The target is the molybdopterin synthase catalytic subunit.

Target sequence: MKKIFLEGAIPSEFIADSIAKHQSKHSIGAHNIFLGQVRADEVDGKKVSAIEFTAYEEMALEKAHEIREAAFEKFDLTCLHIYHSLGNVAVGGVCIFVFVSAPRRKQVYEATEWLVNQVKTEVPIFGKEIFENEESQWKVNS

Starting minibinder sequence: DEEERLLKIVQEVFREEPAFKNFSDEEIEQQARAFMQPGKKIRRIAKNGNDEEVRKLIRILLKASGGSIALVLILQ

Structure prediction before any mutation:
Amino acid sequence: MKKIFLEGAIPSEFIADSIAKHQSKHSIGAHNIFLGQVRADEVDGKKVSAIEFTAYEEMALEKAHEIREAAFEKFDLTCLHIYHSLGNVAVGGVCIFVFVSAPRRKQVYEATEWLVNQVKTEVPIFGKEIFENEESQWKVNS
Amino acid sequence: DEEERLLKIVQEVFREEPAFKNFSDEEIEQQARAFMQPGKKIRRIAKNGNDEEVRKLIRILLKASGGSIALVLILQ
Repeated sequence: MKKIFLEGAIPSEFIADSIAKHQSKHSIGAHNIFLGQVRADEVDGKKVSAIEFTAYEEMALEKAHEIREAAFEKFDLTCLHIYHSLGNVAVGGVCIFVFVSAPRRKQVYEATEWLVNQVKTEVPIFGKEIFENEESQWKVNS
Repeated sequence: DEEERLLKIVQEVFREEPAFKNFSDEEIEQQARAFMQPGKKIRRIAKNGNDEEVRKLIRILLKASGGSIALVLILQ
């Protein structure tokens, strides 16, 4: 099964390397990239400083595989990659990276929106908000 | 039926935990119901998973919370 998890924030270097690796695939005419970033939300006067991500990793890999297979059946895609952080990701850090490639742009737009929604609803990844003043709260995953 | 199934599994997992060693069955049920209250995603996963998968999910969430759920907020 394809790996989807990285410890900590997803580095910008990782994203750049992913783009570069696809330049040899000359049938690709479009890429689309979704990046989810940890926001500096405020809840009851407390500011979020980080999110601690936890997953049921075995089930998450299985669900991600099913989502990947369904995407290839549903859309005309050349490549599809899903990455998500585990552990602590500070505010501003990238925690989800979805990279979709196809011959033409319509498919990558539609597939990216569908994929992000599927990951957020079906993959057992959970976030716990960490606040500046040592309080914490589990994040609602939407 | 699915709500009762999930509630039973959560209670079984909680009874295994040292933090709940001295809790009565009624206290365990109360804690399990509080744990499930905001758990929309947990319910979706439980509906599609077998009992052992659900138990493992609950154990993972308890471990991530530090073994105490008295003040745990469960994300949906």

All structures and outcomes here are computed predictions, not laboratory measurements.

For the binder mutant Lys41→Leu/Ile42→Ala, predicted binding is greatly weakened relative to the starting design, which remains the incumbent (the best design so far). Binder Lys41, in helix 3, hydrogen-bonds to the backbone of target Lys120, Val123 and Ile125 and lies against target Phe126, which binder Ile42 only grazes. The mutant cannot be placed reliably, plausibly because a leucine side chain donates no hydrogen bonds.

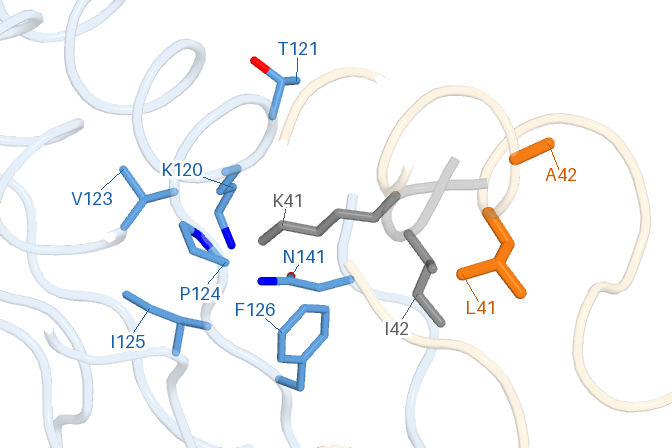
Lys41→Leu/Ile42→Ala, with old side chains gray, new ones orange and target residues, including Lys120, Val123, Ile125 and Phe126, blue. The close-ups each come from a single predicted structure, whose polar contacts are dashed; the text counts only contacts that most of the models share.

All told, the Ile45→Val/Ala64→Arg/Leu75→Gln mutant is predicted to bind far more weakly. In the incumbent, Ile45 meets target Met59 and Pro124, Ala64 meets target Thr54 and Trp138, and Leu75 meets target Gly127 and Lys139. No dependable complex emerges. Arginine may be too bulky for the alanine site, although the other changes also remove nonpolar surface.

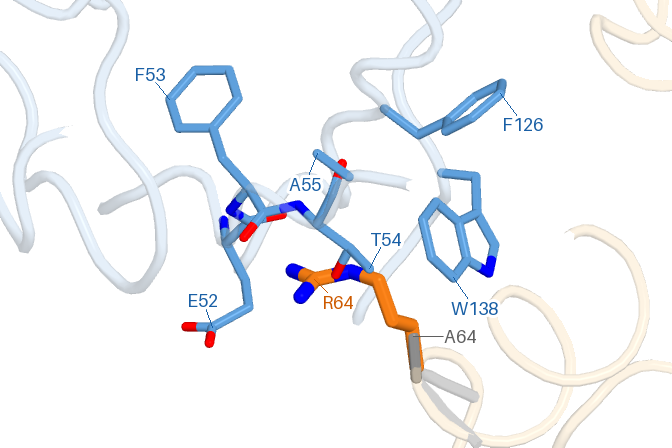
Ala64→Arg, overlaid on the earlier pose, near target Thr54 and Trp138.

Lys56→Gly/Leu57→Phe is expected to make a much looser binder, and its placement is uncertain. Both original helix 4 residues rest on target Tyr56, with the lysine also pairing with target Glu58 and the leucine reaching target Phe126. Glycine forfeits the salt bridge and may destabilize the helix, while phenylalanine may crowd the target's rings.

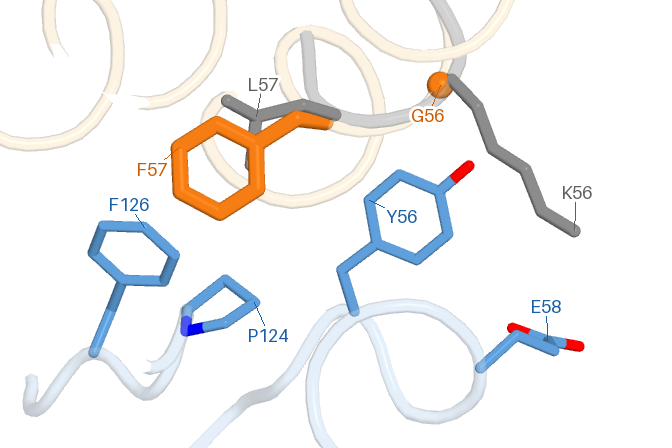
Lys56→Gly/Leu57→Phe, overlaid on the earlier pose, near target Tyr56, Glu58 and Phe126.

With Arg44→Leu/Leu57→Met/Leu61→His, computed binding falls sharply, leaving no well-defined complex. Binder Arg44 hydrogen-bonds to the backbone of target Thr121, while binder Leu57 and Leu61 cover target Phe126. Losing that bond and bringing polar histidine to an aromatic patch could both contribute.

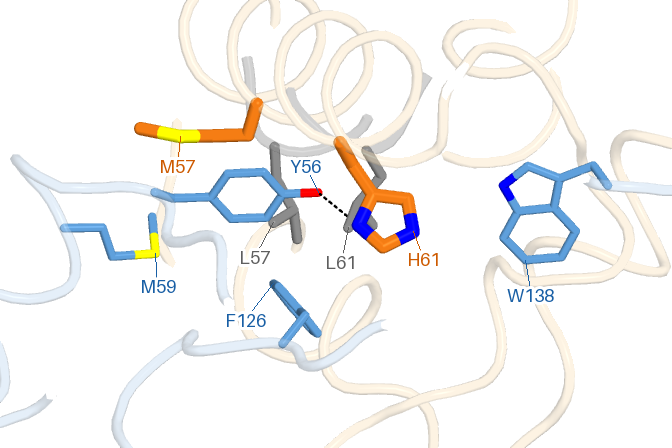
Leu57→Met/Leu61→His beside target Tyr56 and Phe126.

Overall, the Lys56→Arg/Ala64→Glu mutant is modelled as binding far more weakly, without a trustworthy pose. Arginine retains the charge that pairs with target Glu58, whereas glutamate adds bulk and charge where alanine fits against target Thr54 and Trp138. Binder position 64 is thus the likelier cause, though it is not tested alone.

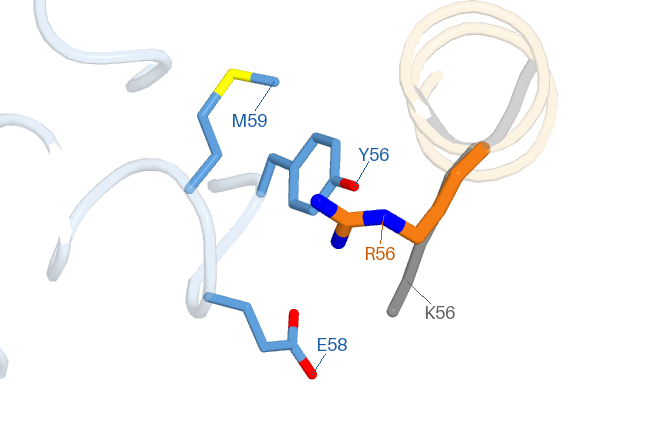
Lys56→Arg, overlaid on the earlier pose, near target Tyr56, Glu58 and Met59.

Glu53→Gln/Leu75→Phe is predicted to make a tighter binder, which becomes the incumbent. Binder Gln53, in helix 4, keeps the contact with target Met59 while shedding a negative charge near target Glu62, which probably relieves repulsion. Binder loop position 75 moves from target Gly127 and Lys139 to Lys120. Binder Gln76 also gains contact with target Cys95 and a backbone hydrogen bond to target Lys120, and binder Ile45 reaches target Phe126. Neither change can be credited separately.

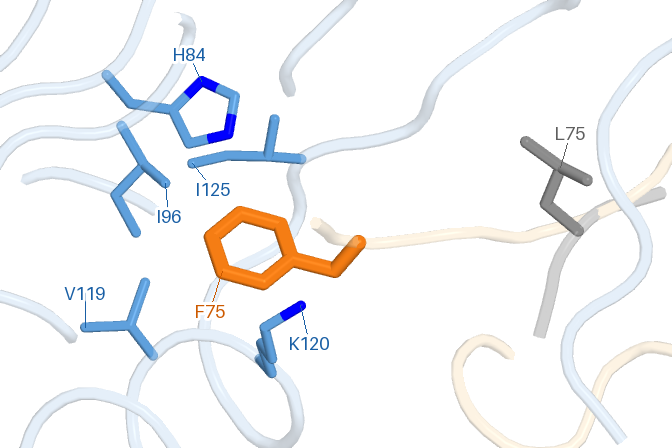
Leu75→Phe, overlaid in the new pose, near target Val119, Lys120 and Ile125.

For Arg44→His/Gly49→Ser, predicted binding improves, and both changes carry forward. In the incumbent, Arg44 forms a salt bridge with target Glu122. Histidine hydrogen-bonds to that glutamate instead and lies against both it and target Thr121, while binder loop residue Ser49 newly brushes target Met59. A compact hydrogen-bonding ring may suit this site, but the serine could also matter.

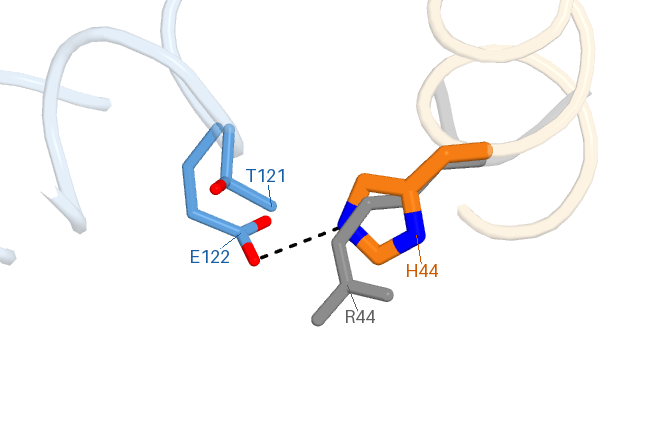
Arg44→His beside target Thr121 and Glu122.

All told, the Lys8→Arg/Gly39→Asn/Asn48→Lys mutant is computed to bind more strongly and becomes the incumbent. Binder positions 8 and 39 make no lasting target contact before or after. In helix 3, binder Asn48 only skims target Lys63, whereas Lys48 forms a salt bridge with target Glu122. This pairing may outweigh the contacts lost between binder His44 and target Thr121 and between binder Ile45 and target Met59, although it is not isolated.

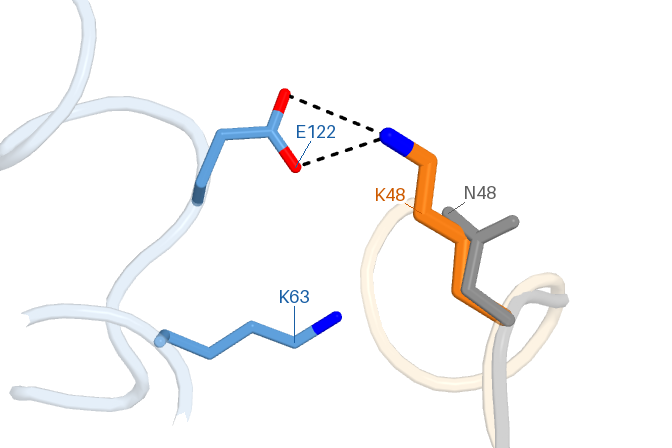
Asn48→Lys beside target Lys63 and Glu122.

Ile42→Phe/Ile74→Arg is expected to leave the binder neither tighter nor looser, and is not kept. The incumbent's Ile42 sits against target Phe126, which the larger phenylalanine only grazes. Binder loop position 74 makes glancing contacts with either side chain, and a new contact between binder Ile45 and target Glu122 brings no net gain.

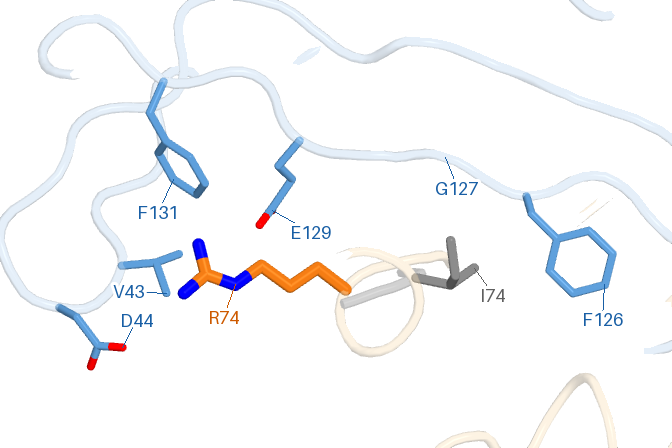
Ile74→Arg near target Val43, Gly127 and Glu129.

With Lys41→Arg/His44→Tyr, modelled binding weakens and the incumbent stands. Arginine preserves the hydrogen bonds to the target backbone but loses lysine's contact with target Phe126. Tyrosine still hydrogen-bonds to target Glu122 and adds contact with target Thr121. The lost packing or the larger ring could be responsible, so retaining hydrogen bonds appears insufficient.

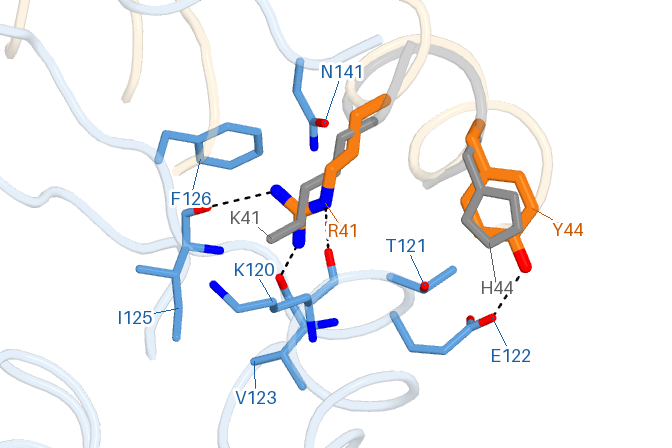
Lys41→Arg/His44→Tyr near target Lys120, Glu122 and Phe126.

Taken together, His44→Asn/Lys56→Trp/Phe75→His gives far weaker predicted binding and no reliable placement. Tryptophan cannot replace the lysine's salt bridge to target Glu58, and asparagine may reach target Glu122 less well than histidine. Binder Phe75 has no persistent target contact in this incumbent, making its replacement a less obvious cause.

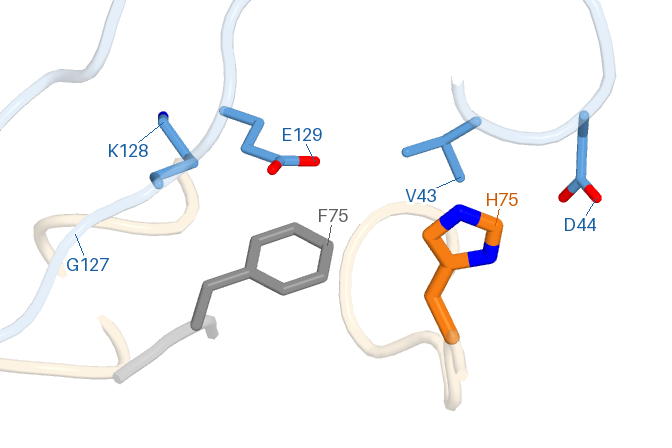
Phe75→His, overlaid on the earlier pose, near target Gly127, Lys128 and Glu129.

Lys41→Arg/Ile45→Thr/Gln53→Met is predicted to make a much looser binder, with an unresolved binding mode. The changes involve the lysine bonded to the target backbone, the isoleucine on target Pro124 and the glutamine on target Met59. Smaller, polar threonine may cover the proline poorly, compounding any cost of arginine.

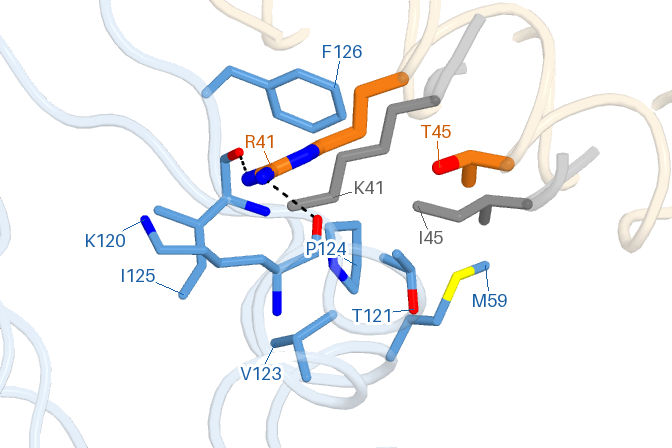
Lys41→Arg/Ile45→Thr near target Met59, Pro124 and Phe126.

For Ile42→Phe/Leu71→Asn, computed binding is essentially unchanged, so the incumbent stays. Phenylalanine again meets target Phe126 more lightly than isoleucine does. The pose shifts, binder Ile45 gains target Glu122, and binder Asn71 brushes target Lys128 and Trp138, where leucine had no regular partner. These small differences may offset one another.

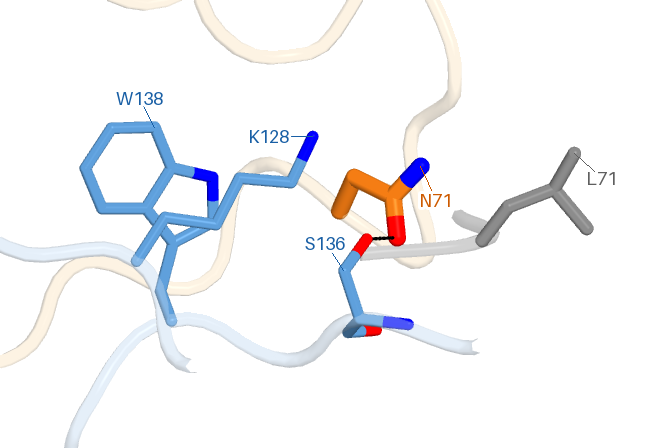
Leu71→Asn, overlaid in the new pose, near target Lys128, Ser136 and Trp138.

Overall, the Ile60→Leu/Leu61→Glu mutant is predicted to bind far more weakly. Binder Leu60 keeps target Tyr56 and adds Phe126, but Glu61 now puts a carboxylate against that phenylalanine, probably at a cost in desolvation. The binder also shifts, separating its Lys41 from target Phe126 and its Ala64 from target Thr54, despite new contacts at binder positions 45 and 53.

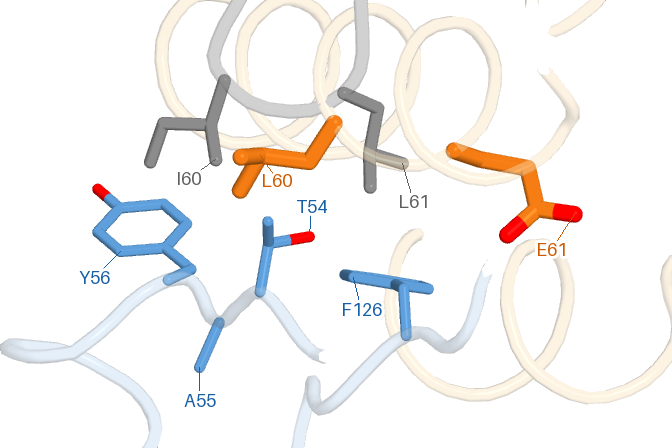
Ile60→Leu/Leu61→Glu beside target Thr54, Tyr56 and Phe126.

Glu3→Arg/Ile74→Arg leaves the modelled binder neither tighter nor looser and is not adopted. Binder position 3, in helix 1, does not engage the target in either form. Binder position 74 trades faint contacts with target Phe126 and Gly127 for packing against target Gln137, with no evident benefit.

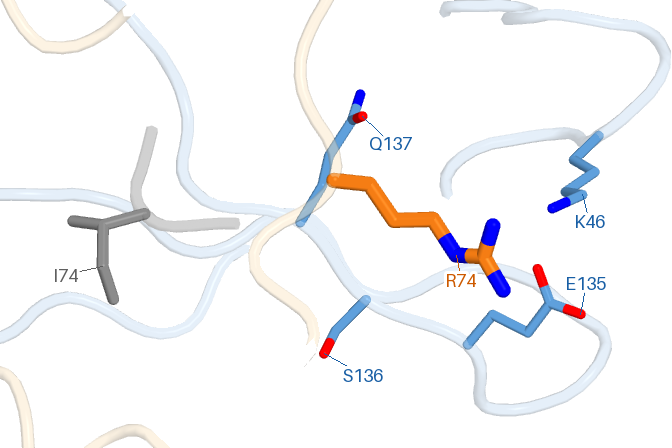
Ile74→Arg, overlaid in the new pose, near target Glu135, Ser136 and Gln137.

With Glu16→Gln/Glu27→Gln/Ile74→Arg, predicted binding is about the same, and the incumbent is retained. Binder positions 16 and 27, in helices 1 and 2, stay off the interface, and Arg74 loses even the isoleucine's light contacts. Positive charge added without a defined partner appears to offer little.

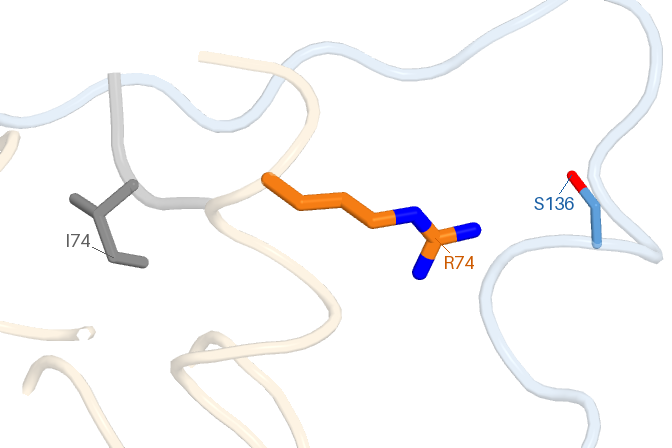
Ile74→Arg, overlaid in the new pose, near target Ser136.

All told, the Lys56→Glu/Leu73→Ile mutant is expected to bind more weakly. Binder Glu56 still rests on target Tyr56 but loses the salt bridge to target Glu58, suggesting that charge matters here beyond packing. Binder Ile73 newly skims target Trp138, Lys139 and Val140, yet neither this nor added packing by binder Ile45 and Val72 compensates.

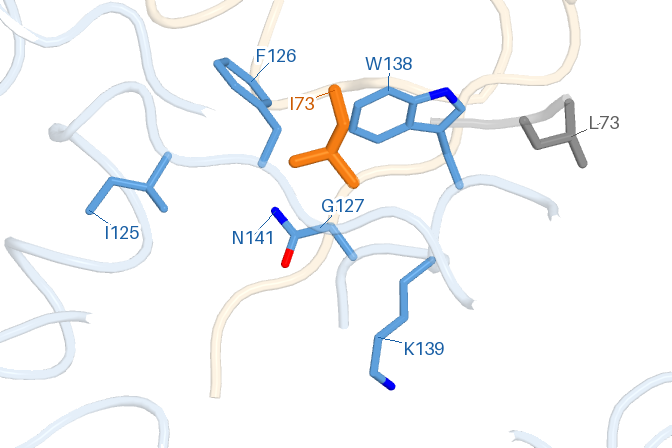
Leu73→Ile, overlaid in the new pose, near target Trp138 and Lys139.

Leu57→Val/Ile74→Val is predicted to make a much looser binder. Binder Val57 still meets target Tyr56 and Phe126, and Val74 remains marginal. However, binder Lys56 loses its salt bridge to target Glu58 and binder Ile42 leaves target Phe126, while binder Gln53 and Ile60 gain contacts. The shorter, β-branched valine may alter how helix 4 sits.

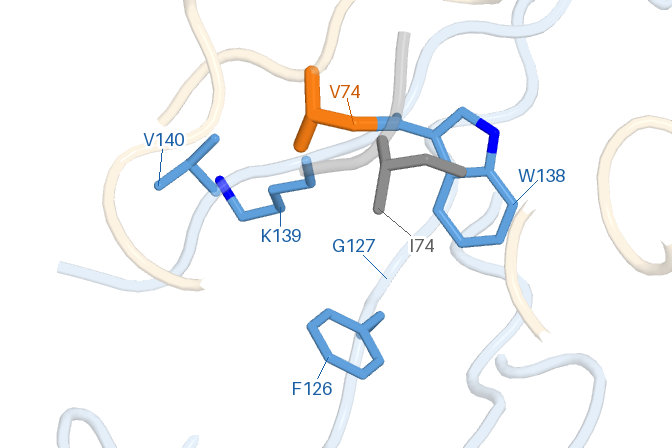
Ile74→Val near target Phe126, Gly127 and Trp138.

For His44→Ser/Ile74→Val, computed binding weakens relative to the incumbent. Serine loses histidine's hydrogen bond and packing with target Glu122, presumably because it is too short. Binder Val74 settles against target Phe126, apparently without making up the loss.

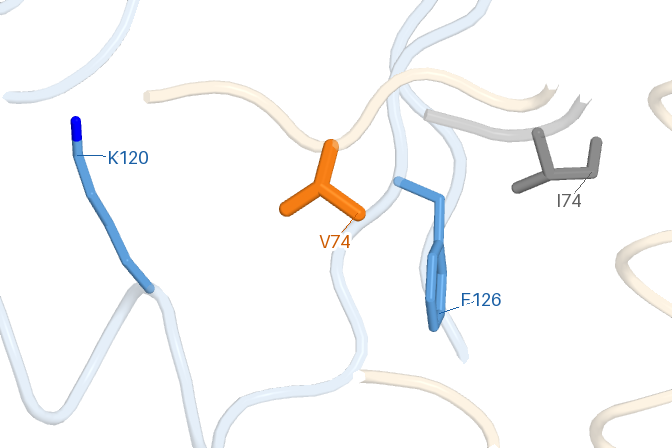
Ile74→Val, overlaid in the new pose, near target Lys120 and Phe126.

The best design overall carries Lys8→Arg/Gly39→Asn/Arg44→His/Asn48→Lys/Gly49→Ser/Glu53→Gln/Leu75→Phe. Its interface is modelled with confidence, and its predicted binding is far stronger than that of the starting design.

Final sequence: DEEERLLRIVQEVFREEPAFKNFSDEEIEQQARAFMQPNKKIRHIAKKSNDEQVRKLIRILLKASGGSIALVLIFQ

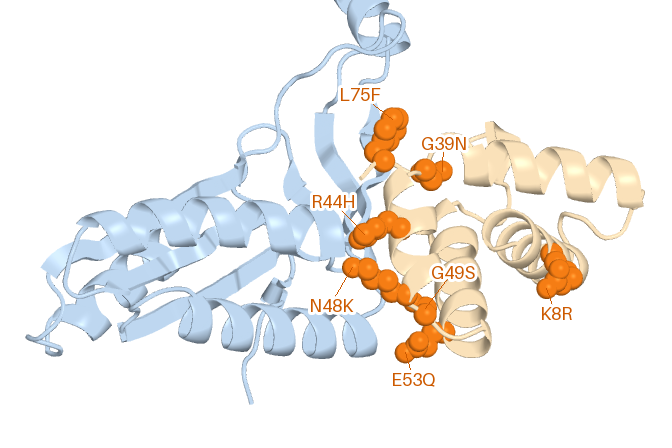
The final complex, with the target pale blue, the binder pale orange and side chains that differ from the start as orange spheres.

The predictions favor an interface carried by binder helices 3 and 4, although each preference is inferred from combined changes. In helix 3, they favor lysine at 41, which bonds to the backbone of target Lys120, Val123 and Ile125 while resting on Phe126. Isoleucines at 42 and 45 cover target Phe126 and Pro124, with phenylalanine tolerated at 42. Histidine at 44 and lysine at 48 supply target Glu122 with a hydrogen bond and a complementary charge.

In helix 4, they favor neutral glutamine at 53 near target Met59 and Glu62, and lysine at 56 opposite target Glu58. Binder Leu57, Ile60 and Leu61 provide an aliphatic surface for target Tyr56 and Phe126, and small Ala64 fits against target Thr54 while making a backbone hydrogen bond to target Lys128.

The predictions disfavor mutants that replace binder Lys41 or Leu57, place acidic residues at 53, 56 or 61, enlarge position 64, or shorten position 44 until it no longer reaches the target. The changes tried at binder positions 3, 16, 27 and 71, and arginine at 74, bring no clear predicted benefit.